The target is the co-chaperone DjlA N-terminal domain-containing protein from Flavobacteriia, with the sequence: METNHLMWSKNEFQTYLLLYCASADLSQGAEELHFIKEHVEKSDFRTIHRVFNNDTDYQSLKRVQEYVKHHNLSEPELTDTFKEVKTLFKIDGEYDSMEKHLLKMLKSILA

The starting design, a minibinder of 80 residues, is: QDFLQLAVDILMEFLEFADESADLDEEGEERLKQLAGELLSILSRKATSPDDRDLVEFVYVLMQRAIEKKIRRRRRRRRQ

Structure prediction before any mutation:
Amino acid sequence: METNHLMWSKNEFQTYLLLYCASADLSQGAEELHFIKEHVEKSDFRTIHRVFNNDTDYQSLKRVQEYVKHHNLSEPELTDTFKEVKTLFKIDGEYDSMEKHLLKMLKSILA
Amino acid sequence: QDFLQLAVDILMEFLEFADESADLDEEGEERLKQLAGELLSILSRKATSPDDRDLVEFVYVLMQRAIEKKIRRRRRRRRQ
Repeated sequence: METNHLMWSKNEFQTYLLLYCASADLSQGAEELHFIKEHVEKSDFRTIHRVFNNDTDYQSLKRVQEYVKHHNLSEPELTDTFKEVKTLFKIDGEYDSMEKHLLKMLKSILA
Repeated sequence: QDFLQLAVDILMEFLEFADESADLDEEGEERLKQLAGELLSILSRKATSPDDRDLVEFVYVLMQRAIEKKIRRRRRRRRQ
């Protein structure tokens, strides 16, 4: 697995995480993708999306964990990131047990 | 909180093993499904609340999706 993800900007990292969350929830509608695409330029989105599509689930979770550790992300910055995930989940509906537990898992991995 | 950490650890171990496994034939697929069942049984026996049991179901769904992705990748490579 490449380590180029460690050089991602905050917006590129958030794009990647949102793609993972949308895929894990099976909620990849046009509105969700539109929201995700707003975080980066179109060419950057295509690059991040290609990386995501080539990753296994394990690789995806490791990239997220490694990015957070490498950048020593602050508590406010993690809070902002999780707000973006919650916003994505609200696009297709308010509540889902899968979405709740996915968020709990991410918080556990990134703690 | 301890149960959440156990569930995440179990899930990550399974996902890592699935990632390191060769492309699955039918026998490899069955062994991966058997491993998932064994790990879920361990986790289920430690569940003590409805929230714990919901988390077990979450882990189950993610394990199944990982297995399904490996099967789809094998099928895409088969042409000849």

The site is largely helical. Target Met98, His101, Leu102, Met105 and Ile109 form a mostly nonpolar surface edged by Lys104 and Ser108. Nearby lie the target's Ala24 and Leu26, and a more polar stretch from Phe52 to Gln59. The binder meets the site with its first and third helices. All structures and binding outcomes here are computed predictions, not measurements. Every mutation is made in the binder, on the baseline, which is the best design up to that point.

The first variant combines Glu16 to Tyr, Leu55 to Gly and Val61 to Leu, and the predicted result is a loss of binding. Tyr16 and Leu61 keep their predecessors' partners, target Tyr58 and Met98 respectively. Gly55 offers target His101 a backbone hydrogen bond but no side chain to lean on, and glycine tends to destabilize helices, so it is a plausible cause.

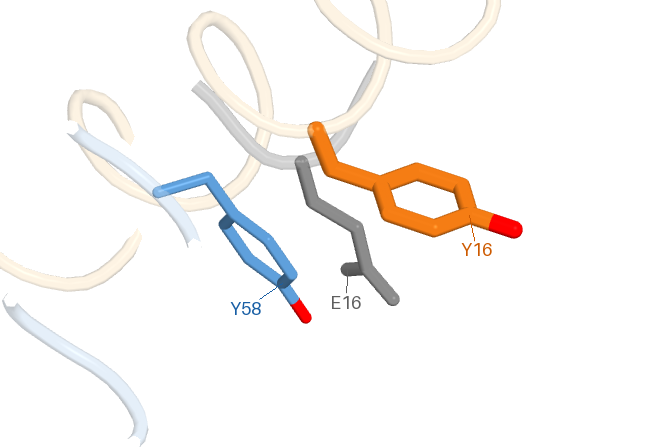
Glu16 to Tyr beside target Tyr58, with the old side chain in gray, the new one in orange and the target in blue. These views use one predicted model apiece and draw its polar contacts as dashes; the text follows the consensus of the predictions, so the two can differ.

When Glu16 to Ile, Phe58 to Tyr and Arg65 to Lys are introduced, predicted binding declines. Binder Phe58 lies among target Met98, His101, Leu102 and Met105. Its replacement hydrogen bonds to the backbone of target Ala24 but leaves Met105, while Lys65 lacks the arginine's bond to that same backbone. The added hydroxyl may suit this greasy hollow poorly.

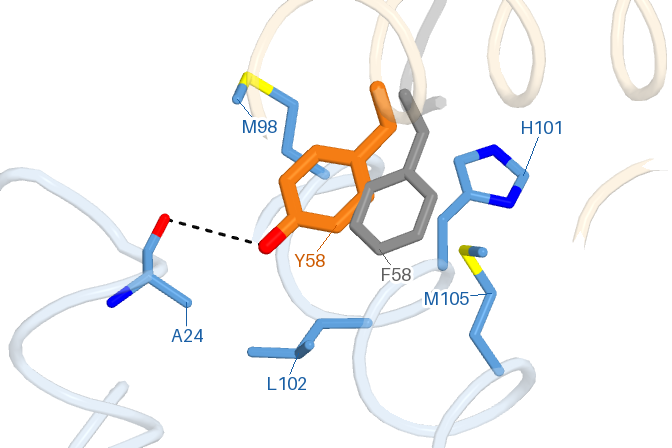
Phe58 to Tyr among target Ala24, Met98, His101, Leu102 and Met105.

Taken together, Asp51 to Arg, Phe58 to Tyr and Leu62 to Met appear to disfavor binding in the prediction. The tyrosine again loses target Met105, and Met62 gives up the leucine's contacts with target Met98 and Met105. Arg51 also brings a positive charge near target Lys104, so both thinner packing and repulsion may contribute.

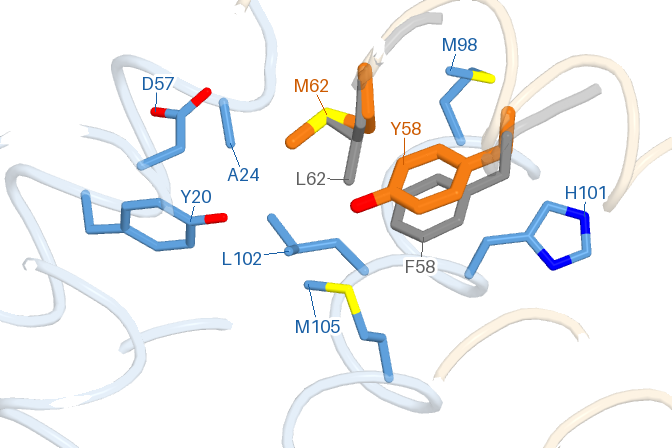
Phe58 to Tyr and Leu62 to Met, with target Ala24, Met98, His101, Leu102 and Met105.

Set against the baseline, the variant with Leu4 to Ser, Val8 to Ala and Glu16 to Pro is computed to be worse. The smaller side chains withdraw, Ser4 from target Ser108 and Ala8 from target Met105, and binder Gln5 loses its hydrogen bond to Ser108. Proline, which cannot donate a backbone hydrogen bond, may also strain the first helix.

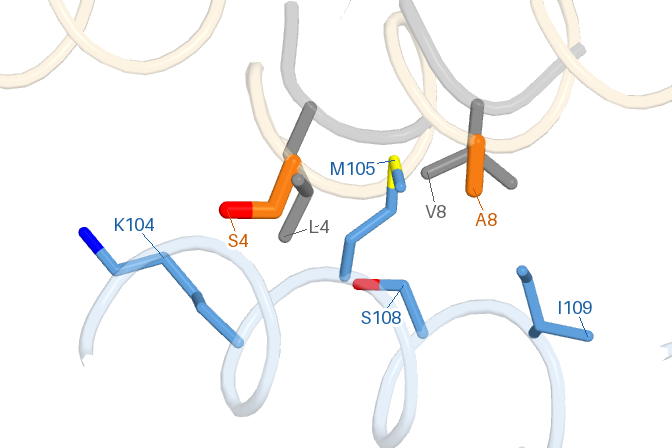
Val8 to Ala and Leu4 to Ser, facing target Lys104, Met105, Ser108 and Ile109.

For Leu4 to Tyr, Glu16 to Leu and Arg65 to Tyr, the prediction is a large loss. Tyr4 reaches target His101 and Met105, but the binder's Gln5 bond again disappears. Arg65, which bonded to the backbone of target Ala24 and rested against Leu26, gives way to a ring with no stable partner. Both ends of the interface are disturbed, which may explain the size of the drop.

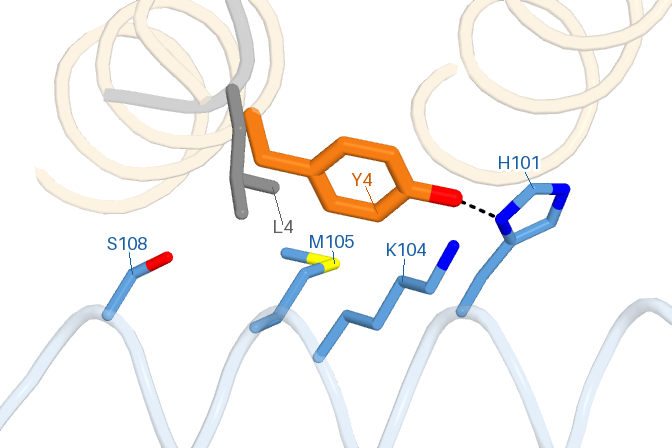
Leu4 to Tyr near target His101, Lys104, Met105 and Ser108.

With Leu4 to Phe, Glu16 to Asp and Leu55 to Asn, modelled binding declines. Phe4 exchanges target Ser108 for Met105, and Asn55 trades packing against target His101 for a hydrogen bond to Lys104. Binder Gln5 and Val8 lose target Ser108 and Ile109 respectively. New polar contacts from binder Asp54 seem not to compensate.

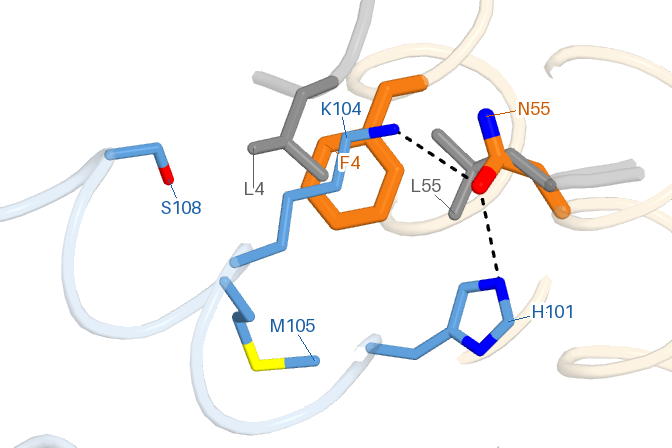
Leu4 to Phe and Leu55 to Asn, with target His101, Lys104, Met105 and Ser108.

As a set, Asp2 to Ser, Asp19 to His and Asp54 to Ser are predicted to favor binding, and all three enter the baseline. His19, on the first helix, keeps the aspartate's hydrogen bond to target Thr56 and extends to Gln59. Ser54, on the third, hydrogen bonds to target His101, which Asp54 only grazed. Position 2 has no lasting contact. Removing negative charge near target Asp55 and Asp57 may also help, although no mutation is isolated.

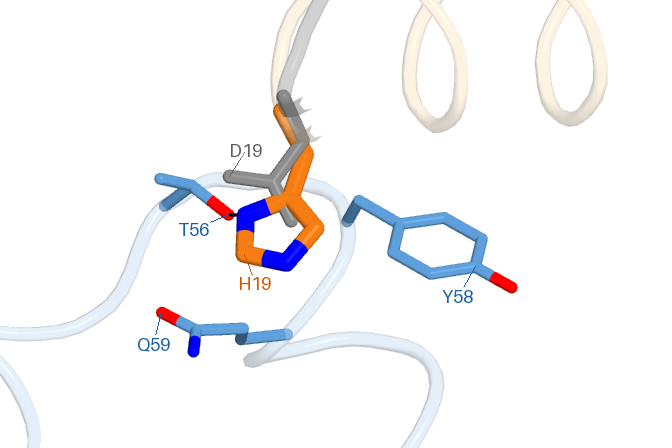
Asp19 to His beside target Thr56, Tyr58 and Gln59.

Compared with this new baseline, Gln5 to Glu, Val8 to Thr and Leu62 to Arg give about equivalent predicted binding, and are not retained. Thr8, similar in shape to valine, preserves contact with target Met105 and Ile109. Arg62 leaves Met105 for a salt bridge with target Asp57, perhaps offsetting the bond to target Ser108 that Glu5 fails to make.

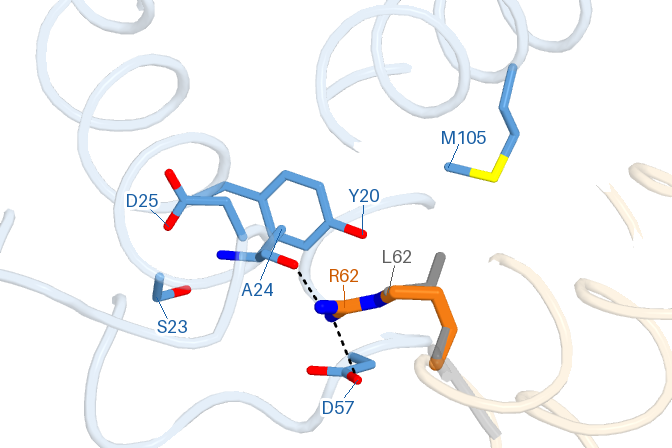
Leu62 to Arg, with target Tyr20, Ala24, Asp57 and Met105.

The variant carrying Val8 to Glu, Asp51 to Pro and Phe58 to Tyr shows a computed loss. Glu8 hydrogen bonds to target Ser108 but abandons Ile109 and places a charge against nonpolar Met105. The tyrosine now keeps target Met105 but loses Leu102, so once more it covers less of the hollow than phenylalanine. Pro51 stays clear of the target.

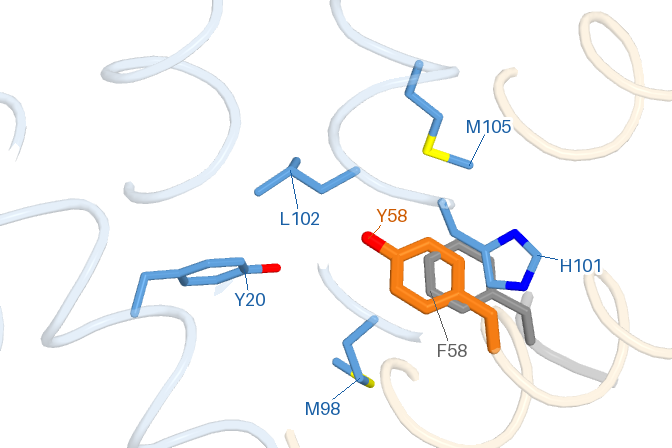
Phe58 to Tyr among target Tyr20, Met98, His101, Leu102 and Met105.

When Glu16 to Gln, Arg31 to Asp and Leu62 to Met are introduced, predicted binding holds steady and the baseline stands. Gln16 still lies against target Tyr58, and position 31, on the second helix, is outside the interface. Met62 loses target Met105 at no evident cost, suggesting that it was not the main problem in the earlier variant containing it.

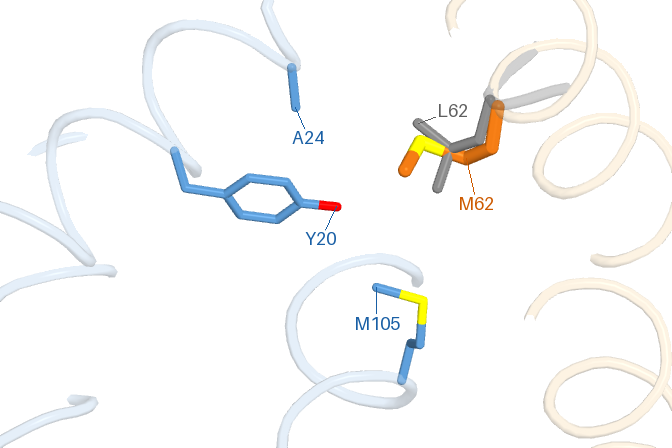
Leu62 to Met near target Tyr20, Ala24 and Met105.

Together, His19 to Gln, Leu55 to Trp and Arg73 to Thr appear neutral in the prediction, and none is kept. Gln19 loses the hydrogen bond to target Thr56, and Thr73 loses the arginine's bond to the backbone of target Asp55. The broad ring of Trp55 spans target His101 and Lys104, which may balance these losses.

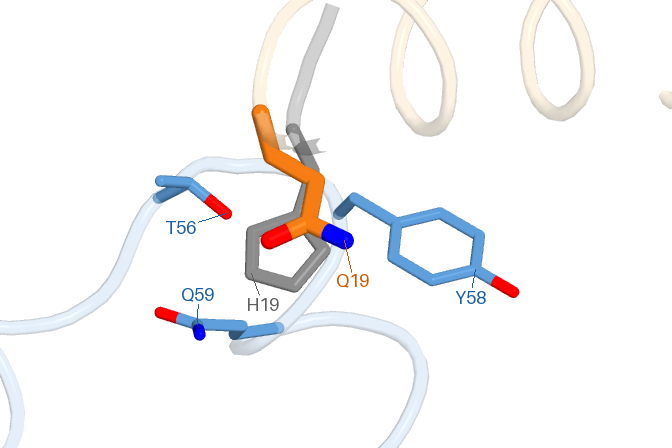
His19 to Gln beside target Thr56, Tyr58 and Gln59.

Relative to the baseline, Met12 to Phe, Glu16 to Gln and Val61 to Ala are computed to be roughly equivalent, and are set aside. Phe12 retains target Leu61 and exchanges Tyr58 for Ile109, while Ala61 only skims target Met98. Neither position seems to require one exact nonpolar shape.

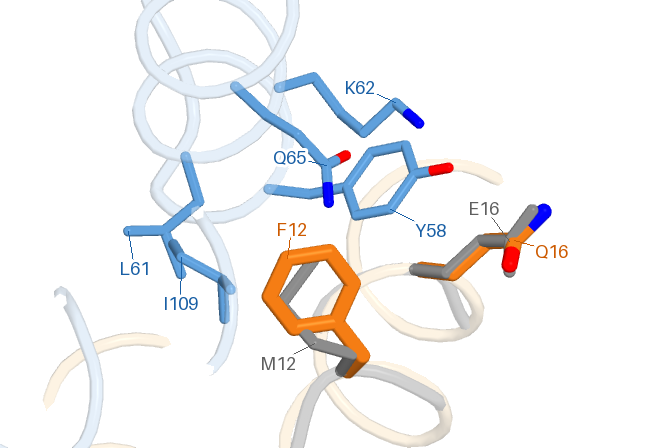
Met12 to Phe and Glu16 to Gln, facing target Tyr58, Leu61, Lys62 and Ile109.

For Lys33 to Arg, Leu55 to Tyr and Val61 to Leu, the predicted result is parity, leaving the baseline unchanged. Position 33 lies away from the target, Tyr55 still rests against target His101, and Leu61 still meets target Met98. Tolerance of this leucine shifts suspicion in the first variant toward Gly55 or Tyr16.

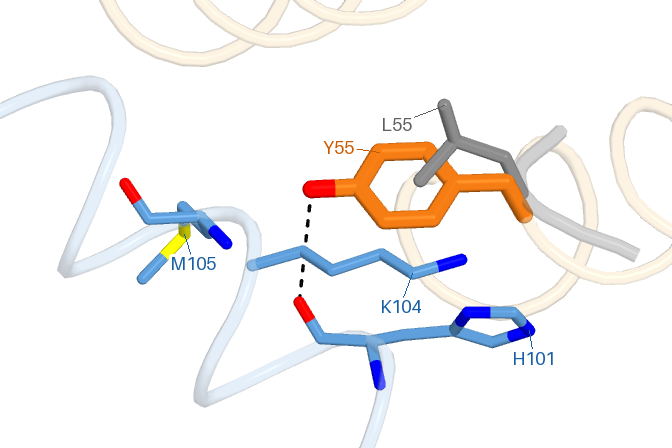
Leu55 to Tyr near target His101, Lys104 and Met105.

When Met12 to Leu, Leu55 to Val and Arg73 to Leu are introduced, predicted binding improves, and this variant becomes the baseline. Leu12 moves from target Tyr58 and Leu61 to Ile109, and Val55 remains against target His101. Leu73 gives up the bond to target Asp55 and nestles against Asn54 and Thr56. Nearby, binder Ala66 gains a backbone hydrogen bond with target Asp57, and binder Lys69 exchanges its salt bridge to Asp57 for a bond to the backbone of target Phe52. The third helix may sit more snugly as a result.

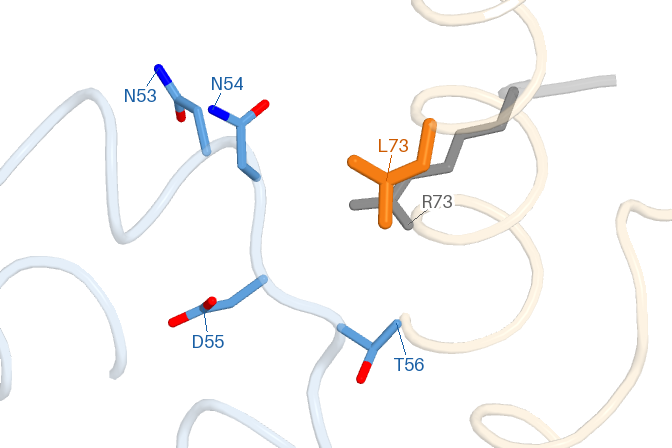
Arg73 to Leu beside target Asn53, Asn54, Asp55 and Thr56.

In combination, Val8 to Thr, Leu12 to Met and Leu73 to Arg are predicted to disfavor binding. Met12 regains target Tyr58 and Leu61, but Arg73 only brushes target Asn53, and the new bonds of binder Ala66 and Lys69 vanish. Since Thr8 was tolerated earlier, the cause more likely lies in one of the two reversions.

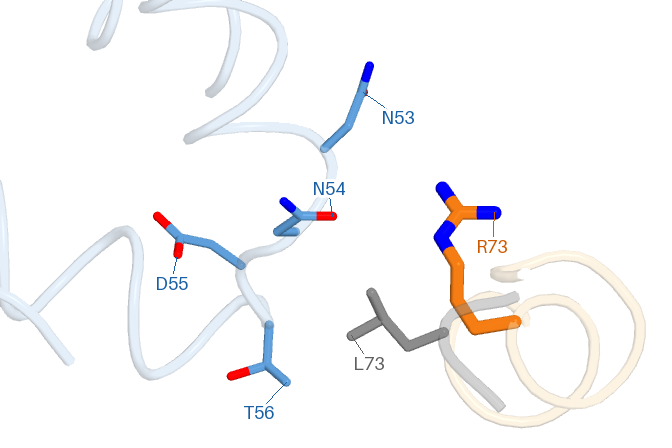
Leu73 to Arg beside target Asn53, Asn54, Asp55 and Thr56.

Against the same baseline, Leu12 to Met, Glu16 to Gln and Val55 to Tyr are computed to be about equivalent, and are not adopted. Met12 again reaches target Tyr58 and Leu61, and Tyr55 bonds to the backbone at target His101 and Met105, while binder Gln5 loses its hydrogen bond. Methionine thus seems acceptable, which points indirectly to Leu73 as the useful part of the earlier gain.

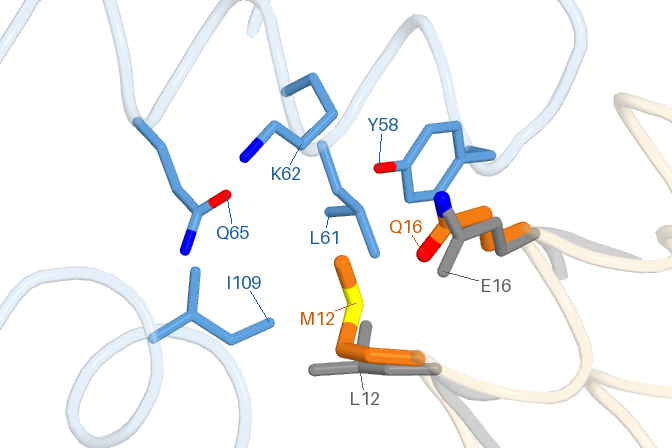
Leu12 to Met and Glu16 to Gln, facing target Tyr58, Leu61, Lys62 and Ile109.

With Val8 to Tyr, His19 to Phe and Val55 to Ser, the predicted result is a loss. Bulky Tyr8 spreads across target Lys104, Met105 and Ser108, apparently displacing binder Leu4 and Gln5 from their partners. Phe19 cannot make the histidine's hydrogen bond to target Thr56, and Ser55 scarcely reaches target His101.

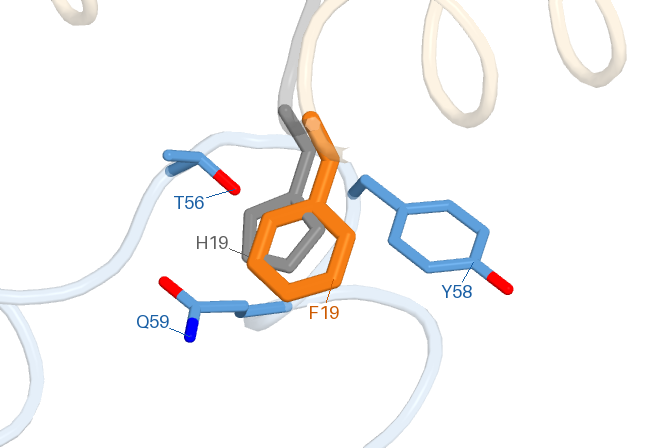
His19 to Phe beside target Thr56, Tyr58 and Gln59.

The best design overall therefore carries Asp2 to Ser, Met12 to Leu, Asp19 to His, Asp54 to Ser, Leu55 to Val and Arg73 to Leu. It is predicted to bind better than the start, with a confidently modelled interface, and its sequence is: QSFLQLAVDILLEFLEFAHESADLDEEGEERLKQLAGELLSILSRKATSPDDRSVVEFVYVLMQRAIEKKIRLRRRRRRQ

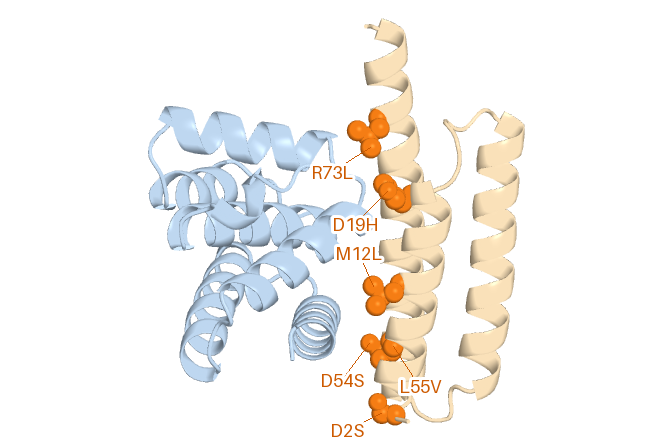
The final complex, with the target in pale blue, the binder in pale orange and the side chains that differ from the start as orange spheres.

Although the mutations were never tested singly, the predictions favor a nonpolar center with mostly uncharged edges. Binder Phe58 fills the hollow formed by target Met98, His101, Leu102 and Met105. On the first helix, binder Leu4, a compact valine at 8 and leucine or methionine at 12 follow the target surface from Lys104 to Ile109, while binder Leu15 lies against target Asp57 and Tyr58. Target His101 is suited by serine at binder position 54 and an aliphatic or aromatic side chain at 55. Histidine at 19 and leucine at 73 suit the target region around Thr56, and binder Arg65 is best left against target Ala24 and Leu26. Binder positions 61 and 62 are more permissive, and 16 accepts glutamine.

The predictions argue against tyrosine at binder position 58, a tiny, charged or bulky side chain at 8, and glycine or small polar residues at 55. Every variant replacing Leu4 or Arg65 is also predicted to bind less well, though each of those changes position 16 too. Throughout, a new hydrogen bond seldom appears to repay the loss of a close nonpolar fit.